Designing an antibody against a bacterial integron gene cassette protein

Target, integron gene cassette protein: MAKLINSLHDWKSASFTQTLKNEISSLESGTVPLDKGISQGGYVDDSNLATTVLHVADDERAIHARVGIFFTEIVGSCGCGAEPMPQNAYCEILISIDKTSAEAEFEVIPD

Starting Fv, with heavy (HC) and light (LC) chains each numbered sequentially: VH: QVQLQESGPGLVKPSETLSLTCTVSGFSITLRDWHWVRQAPGKGLEWLGVIRGASDTDYNTPFTSRLTISVDTSKNQFSLKLSSVTAADTAVYYCARDSSGALLHWGQGTLVTVSS VL: EIVLTQSPDFQSVTPKEKVTITCRASQSVGRFLHWYQQKPDQSPKLLIKHVDMLVSGIPSRFSGSGSGTDFTLTINSLEAEDAATYYCQQAYSYPLTFGQGTKLEIK

Predicted starting complex, target first:
């Protein structure tokens, strides 16, 4: 279970948005379920994410952040001689950060 | 497939409240954000406001005192009320669903005329 | 509020020609710039999202480019059915705003 400790620490500060972007970018590859955000049958390259915080709210238990993530989808052509093609990709993720444990859940929001 | 359809009276008298409902099928209204956009005859598109999470709203500045957007989750509908209308509020009104502010799904639009 | 200014306001075009429409934002909108097509008596239709991402089902003759404040919609080899009004729209910040529109007619 991924933890967003720095983001929780900075909650209600002016730096929260930047901290969240930075923390998401440093997560281990595959932590954010970007494979559910592909649109061309390719696979995810999450080595260079660009993250935008779209909306933030909270309740007594958790911080809820809606985040847009620009990433790369590698689209392989079927068969011989064709090179994989990197394509711009984008999806939105709902992140729920537990206010007690800093544990984070990630959910791709359907288009 | 996601479908949106506006409904409501096409004629509203000045000073009264314009009230419209958008019925959503094929997608839960508790997901994504839900917008109202209007277009006066022969004019461009004007964003009115958005509702997200059944209660969290943002309204375009000129409408903050007159506009209410609400959700009825049991009917999978969201609604617009615009009070104290004048002839300047005559327009085609659209409901729309976004993906990061890109309005992918639109209703067919409904003309509302404000006239005595 | 972010003002979007399109150019031109109106253009009459011969089929098969390349058409470009520009959209300039009063401040940077990042990649939160979208393009719509609207035919008479119809709802707007999303063509391109996030500057250059073509929406599923939209013909490949449509493309977008740009960054920051300056954006372009291109139609390579115009078809008769492309006669419409085109709008850019930013979603960087509320209020969401649209450009004033560009009307394309076929000669």
């Amino acid at each position: 279970m991924a933890k967003l400790i720095n983001s929780l620490h900075d909650w209600k500060s002016a730096s929260f948005t930047q901290t969240l972007k930075n923390e998401i970018s440093s997560l281990e590859s595959g932590t954010v379920p970007l494979d559910k955000g592909i649109s061309q049958g390719g696979y995810v390259d999450d080595s260079n994410l660009a993250t935008t915080v779209l909306h933030v709210a909270d309740d007594e238990r958790a911080i809820h952040a809606r985040v847009g993530i620009f990433f790369t989808e590698i689209v392989g052509s079927c068969g011989c001689g064709a090179e994989p093609m990197p394509q711009n990709a984008y999806c939105e993720i709902l992140i729920s950060i537990d206010k007690t444990s800093a544990e984070a859940e990630f959910e791709v929001i359907p288009d | 497939q996601v479908q949106l359809q506006e409904s409501g009276p096409g004629l509203v008298k000045p000073s009264e409240t314009l009230s419209l409902t958008c019925t959503v099928s094929g997608f839960s209204i508790t997901l994504r954000d839900w917008h109202w956009v209007r277009q006066a005859p022969g004019k461009g598109l004007e964003w009115l406001g958005v509702i997200r999470g059944a209660s969290d709203t943002d309204y375009n500045t000129p409408f903050t005192s007159r506009l209410t957007i609400s959700v009825d989750t049991s009917k999978n509908q969201f609604s617009l009320k615009l009070s104290s209308v004048t002839a300047a509020d005559t327009a085609v009104y659209y409901c729309a669903r976004d993906s990061s502010g890109a309005l992918l799904h639109w209703g067919q639009g409904t003309l509302v005329t404000v006239s005595s | 509020e972010i003002v979007l200014t399109q150019s031109p306001d109106f253009q009459s075009v011969t089929p098969k020609e390349k058409v470009t429409i520009t959209c300039r934002a009063s401040q940077s909108v990042g990649r939160f710039l979208h393009w719509y097509q609207q035919k008479p008596d119809q709802s707007p239709k999303l063509l391109i999202k996030h500057v250059d991402m073509l929406v599923s089902g939209i013909p490949s003759r449509f493309s977008g480019s740009g960054s920051g404040t300056d954006f372009t919609l291109t139609i390579n080899s115009l078809e008769a059915e492309d006669a419409a009004t085109y709008y850019c729209q930013q979603a960087y910040s509320y209020p969401l705003t649209f450009g004033q529109g560009t009307k394309l007619e076929i000669k």

All structures and binding effects described here are computed predictions, not experimental measurements.

1. How does HC R32Q + HC D33S + LC R31K + LC M53Q affect the starting design? Result: It is expected to hurt, so the starting design remains the incumbent. There, HC Arg32 forms salt bridges with target Glu92 and Asp111, and HC Asp33 with target Arg66, while LC Arg31 and Met53 rest against target Phe70. The variant cannot be placed reliably. Neutralizing two charged CDR-H1 residues is a plausible cause, though no substitution is tested alone.

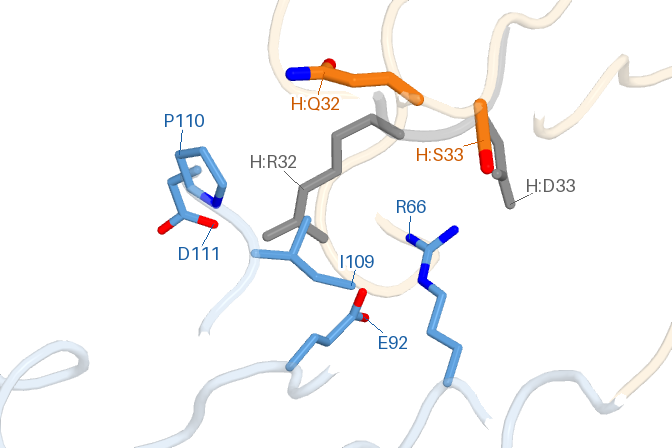
HC R32Q + HC D33S on the earlier pose, with old side chains gray, new ones orange, and target Arg66, Glu92 and Asp111 blue. Only one of the repeated predictions is pictured each time, with dashes for its possible hydrogen bonds; only those that persist from model to model count as bonds in the text.

2. What follows from LC R31Y + LC D52Y? Result: The pair is expected to hurt. In the incumbent, LC Arg31 lies against target Phe70, and LC Asp52 grazes target Asn88. Two bulky rings may fit poorly here, but the variant's pose is too uncertain to confirm that.

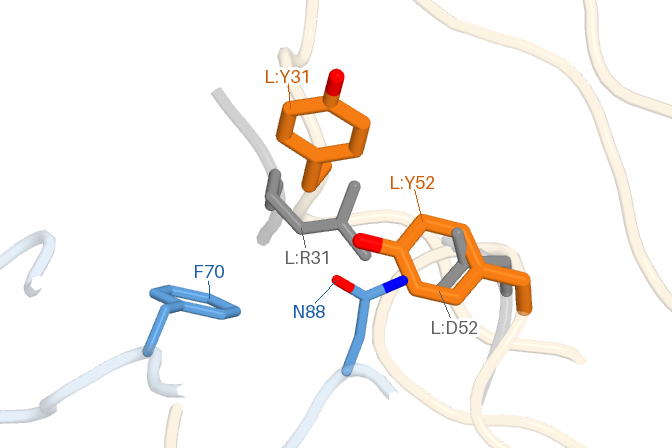
LC R31Y + LC D52Y with target Phe70 and Asn88.

3. What does HC D56S + HC D98E do? Result: This variant is expected to help and becomes the incumbent. HC Glu98 in CDR-H3 keeps the salt bridge to target Arg66, despite nearing the like-charged target Glu92. HC Ser56 gives up a marginal contact with target His55. Among other changes, HC Ser100 trades hydrogen bonds with target Tyr90 and Glu92 for one with Asp111, and LC Phe32 gains packing against target Tyr90. The longer acid may let the loop settle differently, but either substitution could be responsible.

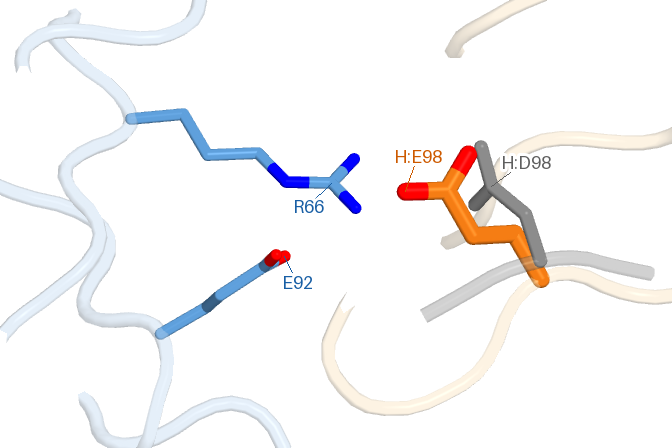
HC D98E with target Arg66 and Glu92.

4. How does HC S100R + LC F32E fare? Result: It is expected to hurt badly. The incumbent's LC Phe32 covers target Thr52, Leu54, Phe70 and Tyr90, and HC Ser100 also sits against target Tyr90. No dependable pose emerges. A carboxylate probably suits this largely nonpolar patch poorly, and arginine may crowd the space that serine occupies.

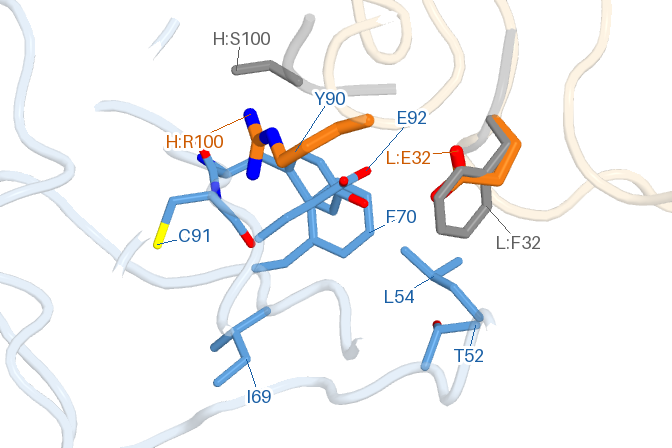
HC S100R + LC F32E on the earlier pose, with target Thr52, Leu54, Phe70 and Tyr90.

5. What happens with HC D33E + HC R52Q + HC E98Q + HC S99R? Result: Together they are expected to hurt greatly. Beforehand, HC Asp33 and Glu98 both pair with target Arg66, HC Ser99 hydrogen-bonds to target Asp111, and HC Arg52 skims target His55. The new contacts are unresolved, but lengthening one acid, neutralizing the other and adding an adjacent arginine could upset the charge pairing.

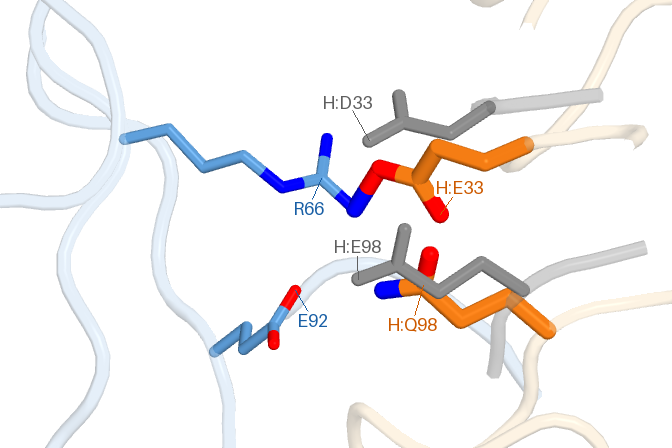
HC D33E + HC E98Q with target Arg66 and Glu92.

6. What is the effect of HC S56E + HC S100T? Result: It is expected to make little difference, and the incumbent stays. HC Glu56 gains a hydrogen bond to target His55. HC Thr100 keeps serine's packing against target Tyr90 but loses its bond to target Asp111. The gain and loss may cancel, or both may be minor.

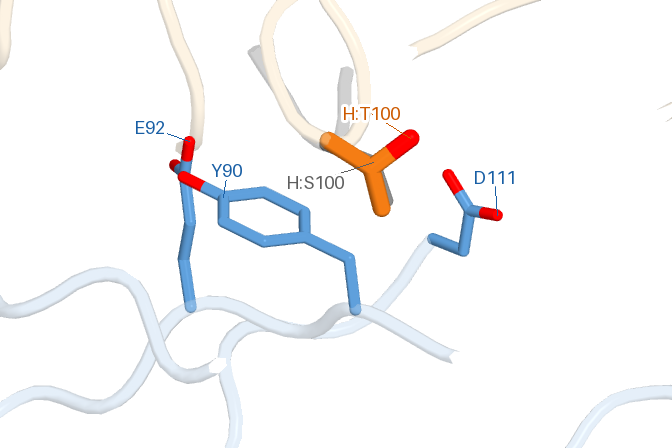
HC S100T with target Tyr90, Glu92 and Asp111.

7. How does HC R97K + LC F32H compare with the incumbent? Result: Predicted binding is about unchanged, so neither substitution is kept. HC Lys97, like the arginine, only brushes target Asp111. LC His32 loses phenylalanine's contact with target Leu54 but still meets target Thr52, Phe70 and Tyr90, adding a hydrogen bond to that threonine. Another flat ring can apparently do much of the same job.

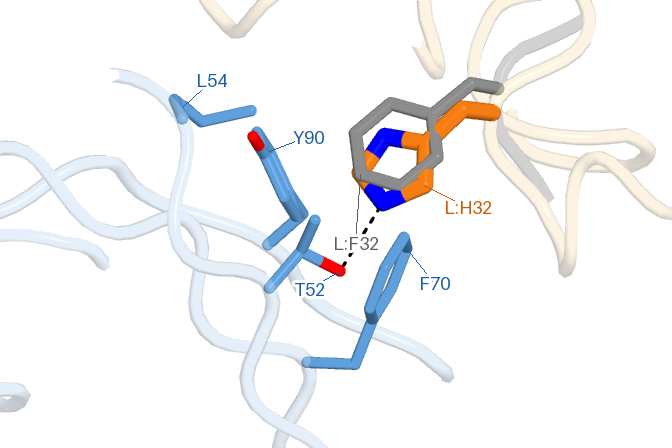
LC F32H with target Thr52, Leu54, Phe70 and Tyr90.

8. What comes of HC D33S + HC R52Y? Result: The combination is expected to hurt severely. Serine cannot reproduce the salt bridge from HC Asp33 to target Arg66, while tyrosine replaces an arginine in only glancing contact with target His55. With no trustworthy pose to inspect, the missing acid is the likelier explanation, as variant 1 also suggests.

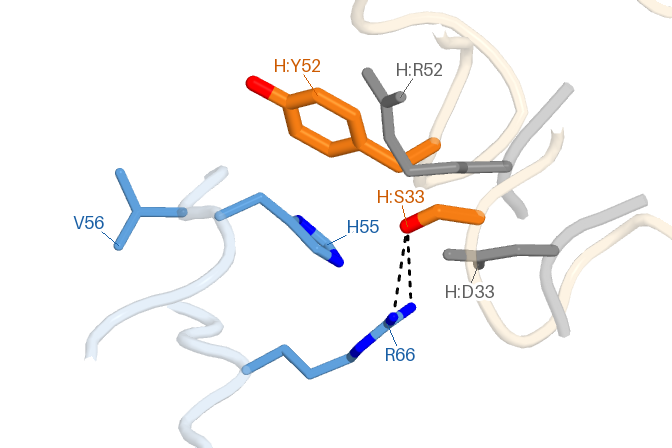
HC D33S + HC R52Y with target His55, Val56 and Arg66.

9. What about HC R32L + HC D33R + HC S99N + LC D52G? Result: This set is expected to hurt a great deal. In the incumbent, HC Arg32 hydrogen-bonds to the target's Pro110 backbone, HC Ser99 to target Asp111, and LC Asp52 to target Asn88. The variant's placement is uncertain. Besides endangering those bonds, it reverses the charge of HC Asp33, probably turning attraction to target Arg66 into repulsion.

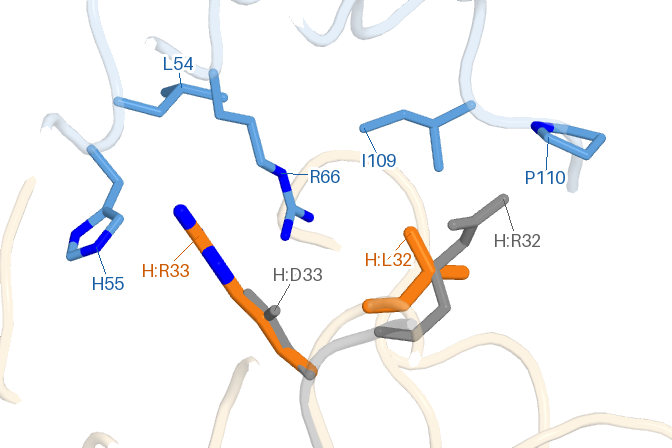
HC R32L + HC D33R on the earlier pose, with target Arg66, Ile109 and Pro110.

10. How does the design respond to HC R32Q + HC S100G? Result: The pair is expected to hurt sharply. Before the change, HC Arg32 lies along target Ile109 and bonds to the target's Pro110 backbone, while HC Ser100 contacts target Tyr90 and Asp111. No clear arrangement is predicted afterward. Glutamine's shorter reach may cost contacts, and glycine may loosen CDR-H3 as well as removing a hydroxyl.

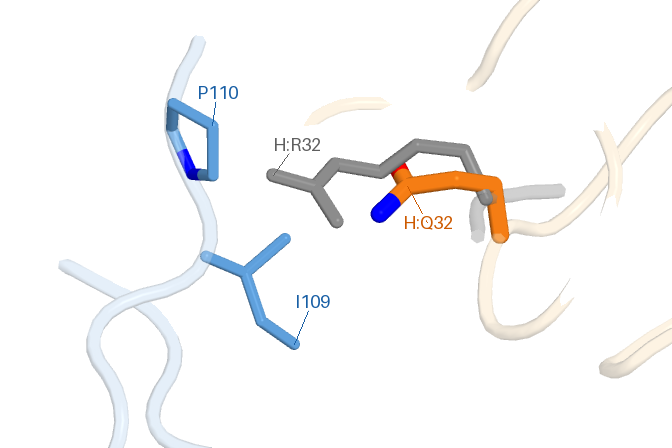
HC R32Q with target Ile109 and Pro110.

11. What does HC A54P + HC G101N + LC R31G + LC M53Q do? Result: It is expected to help greatly, and all four substitutions enter the incumbent. HC Asn101 packs against target Tyr90, where glycine offered a backbone hydrogen bond to target Glu92. LC Gln53 exchanges methionine's broad packing for a hydrogen bond to the target's Asn88 backbone, and LC Gly31 retains little contact with target Phe70. HC Pro54, like the alanine, makes no lasting contact. The pose shifts, bringing HC Arg52 against target His55 and into a bond with the target's Leu54 backbone, while HC Ser99 and Ser100 lose their bonds to target Asp111. The benefit may come from this overall reseating, and no single substitution can be credited.

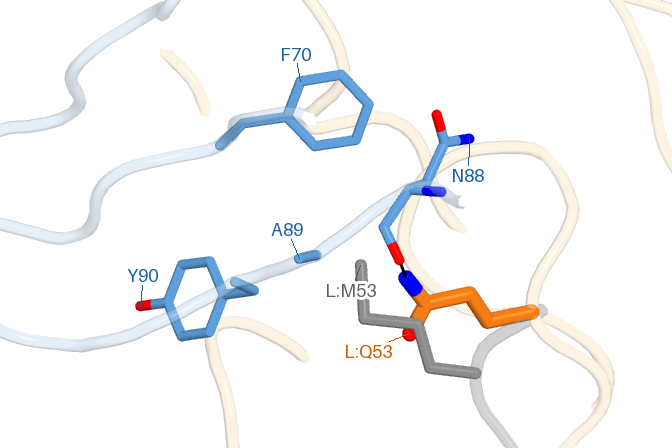
LC M53Q with target Phe70, Asn88, Ala89 and Tyr90.

12. What follows from HC E98D + LC G31R? Result: Restoring these two starting residues is expected to hurt badly. The incumbent's HC Glu98 lies near the like-charged target Glu92, and LC Gly31 scarcely reaches target Phe70. These contacts do not explain the outcome, and the variant has no reliable pose. Perhaps the shifted arrangement depends on glycine's small size or glutamate's length.

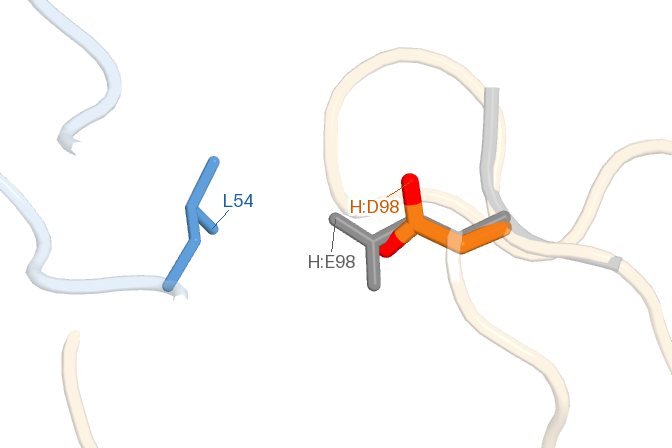
HC E98D on the earlier pose, with target Leu54.

13. How does HC S56D + HC D58N + LC Y92N + LC Y94L fare? Result: It is expected to hurt severely. In CDR-L3, LC Tyr92 hydrogen-bonds to target Gln18, packs against target Lys21, and bonds through its backbone to target Lys21 and Thr52. LC Tyr94 bonds to the target's Leu54 backbone. Neither replacement holds a steady contact, and the pose moves. HC Asp56 preserves serine's bond to target His55, and HC position 58 stays unengaged, so losing the tyrosines is the likelier cause.

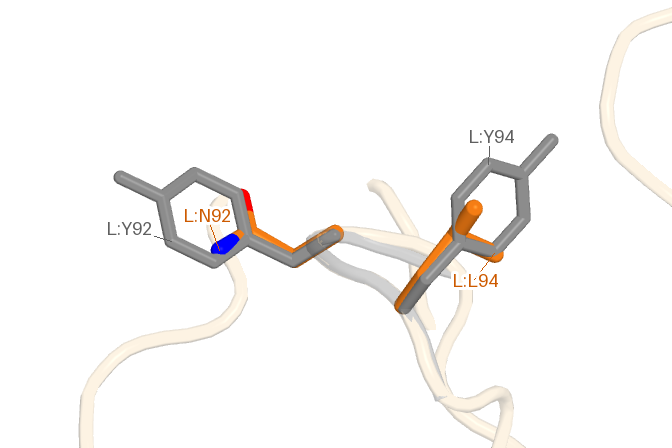
LC Y92N + LC Y94L, with the old binder laid onto the new pose and no target residue near enough to draw.

14. What happens with HC N101R + LC G31K + LC D52N + LC Y92N? Result: These substitutions are expected to hurt greatly. The pose changes, with HC Arg101 meeting target Leu54 where asparagine met target Tyr90. LC Lys31 gains packing against target Phe70, but LC Asn52 loses the hydrogen bond to target Asn88, and LC Asn92 again loses the tyrosine's contacts. That recurrence suggests LC Tyr92 matters, without isolating it.

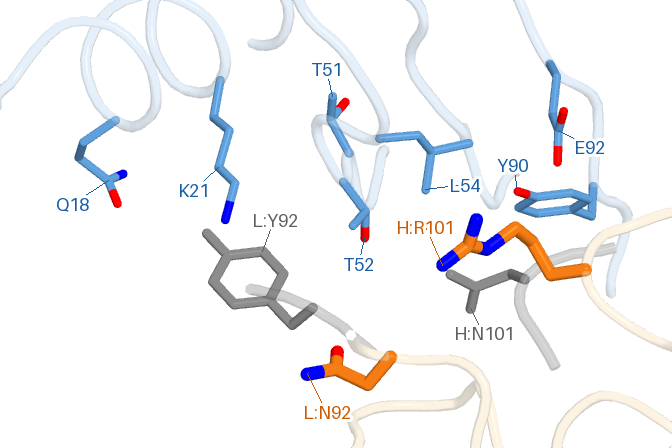
HC N101R + LC Y92N with target Gln18, Lys21, Thr52, Leu54 and Tyr90.

15. What is the effect of HC L104E + LC H50I? Result: The pair is expected to help and is carried forward. LC Ile50 rests against target Phe70 and Tyr90, as histidine did, and LC Phe32 gains contact with target Ile69. HC position 104 has no stable target contact before or after. A nonpolar side chain may suit the two aromatic rings better, even though HC Arg32 loses its salt bridge to target Glu92. An indirect contribution from HC Glu104 is also possible.

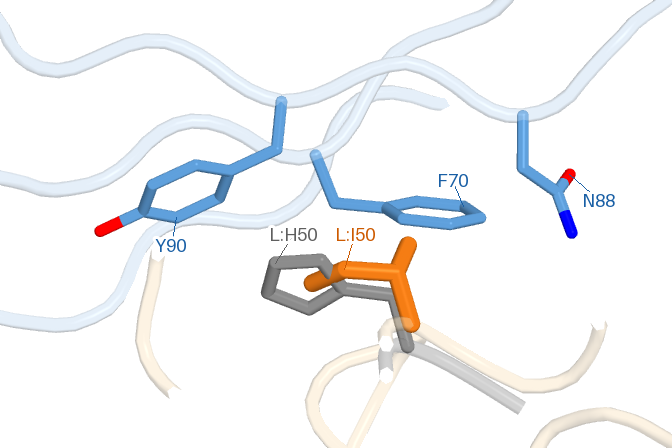
LC H50I with target Phe70, Asn88 and Tyr90.

16. What comes of HC D33W + HC N101V? Result: It is expected to hurt a great deal. Tryptophan replaces the acid paired with target Arg66, and branched valine replaces the asparagine lying against target Tyr90. The variant cannot be positioned with confidence. Loss of the salt bridge is a reasonable explanation, though valine may contribute.

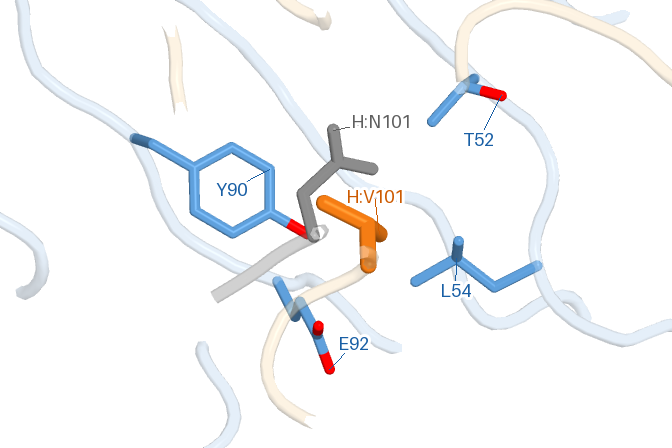
HC N101V with target Thr52, Leu54, Tyr90 and Glu92.

The best design overall is variant 15, predicted to bind far better than the start. It carries HC A54P + HC D56S + HC D98E + HC G101N + HC L104E + LC R31G + LC H50I + LC M53Q.

Its sequence: VH: QVQLQESGPGLVKPSETLSLTCTVSGFSITLRDWHWVRQAPGKGLEWLGVIRGPSSTDYNTPFTSRLTISVDTSKNQFSLKLSSVTAADTAVYYCARESSNALEHWGQGTLVTVSS VL: EIVLTQSPDFQSVTPKEKVTITCRASQSVGGFLHWYQQKPDQSPKLLIKIVDQLVSGIPSRFSGSGSGTDFTLTINSLEAEDAATYYCQQAYSYPLTFGQGTKLEIK

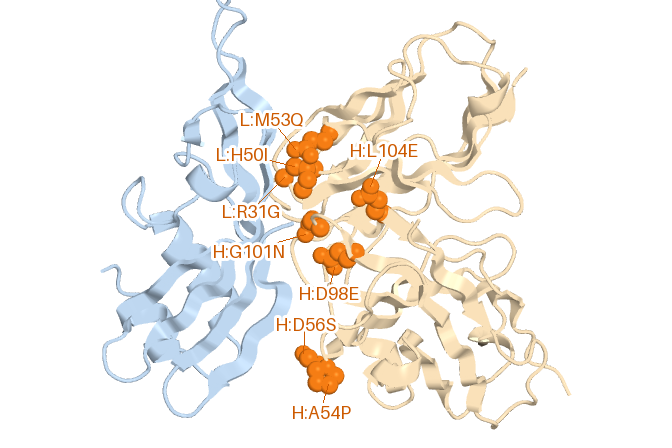
The whole final complex, with the target pale blue, the binder pale orange, and side chains that differ from the start as orange spheres.

The predictions favor a binder that covers target Phe70 and Tyr90 with uncharged side chains: a flat ring at LC position 32, nonpolar isoleucine at LC position 50, and compact polar residues at HC positions 100 and 101. They also favor HC Asp33 opposite target Arg66. Every variant replacing it, even with glutamate, is expected to hurt, although each carries other substitutions too.

Around this core, the favored design places LC Tyr92 against target Lys21, with backbone bonds to target Lys21 and Thr52. LC Asp52 and Gln53 supply hydrogen bonds to target Asn88, HC Arg52 and Ser56 engage target His55, and HC Arg32 reaches the target's Asp111 backbone.

With the caution that substitutions are tested only in groups, the predictions argue against an acid at LC position 32, arginine or glycine at HC position 100, and removing the CDR-L3 tyrosines. They also discourage assuming that earlier residues will still fit once the pose has moved.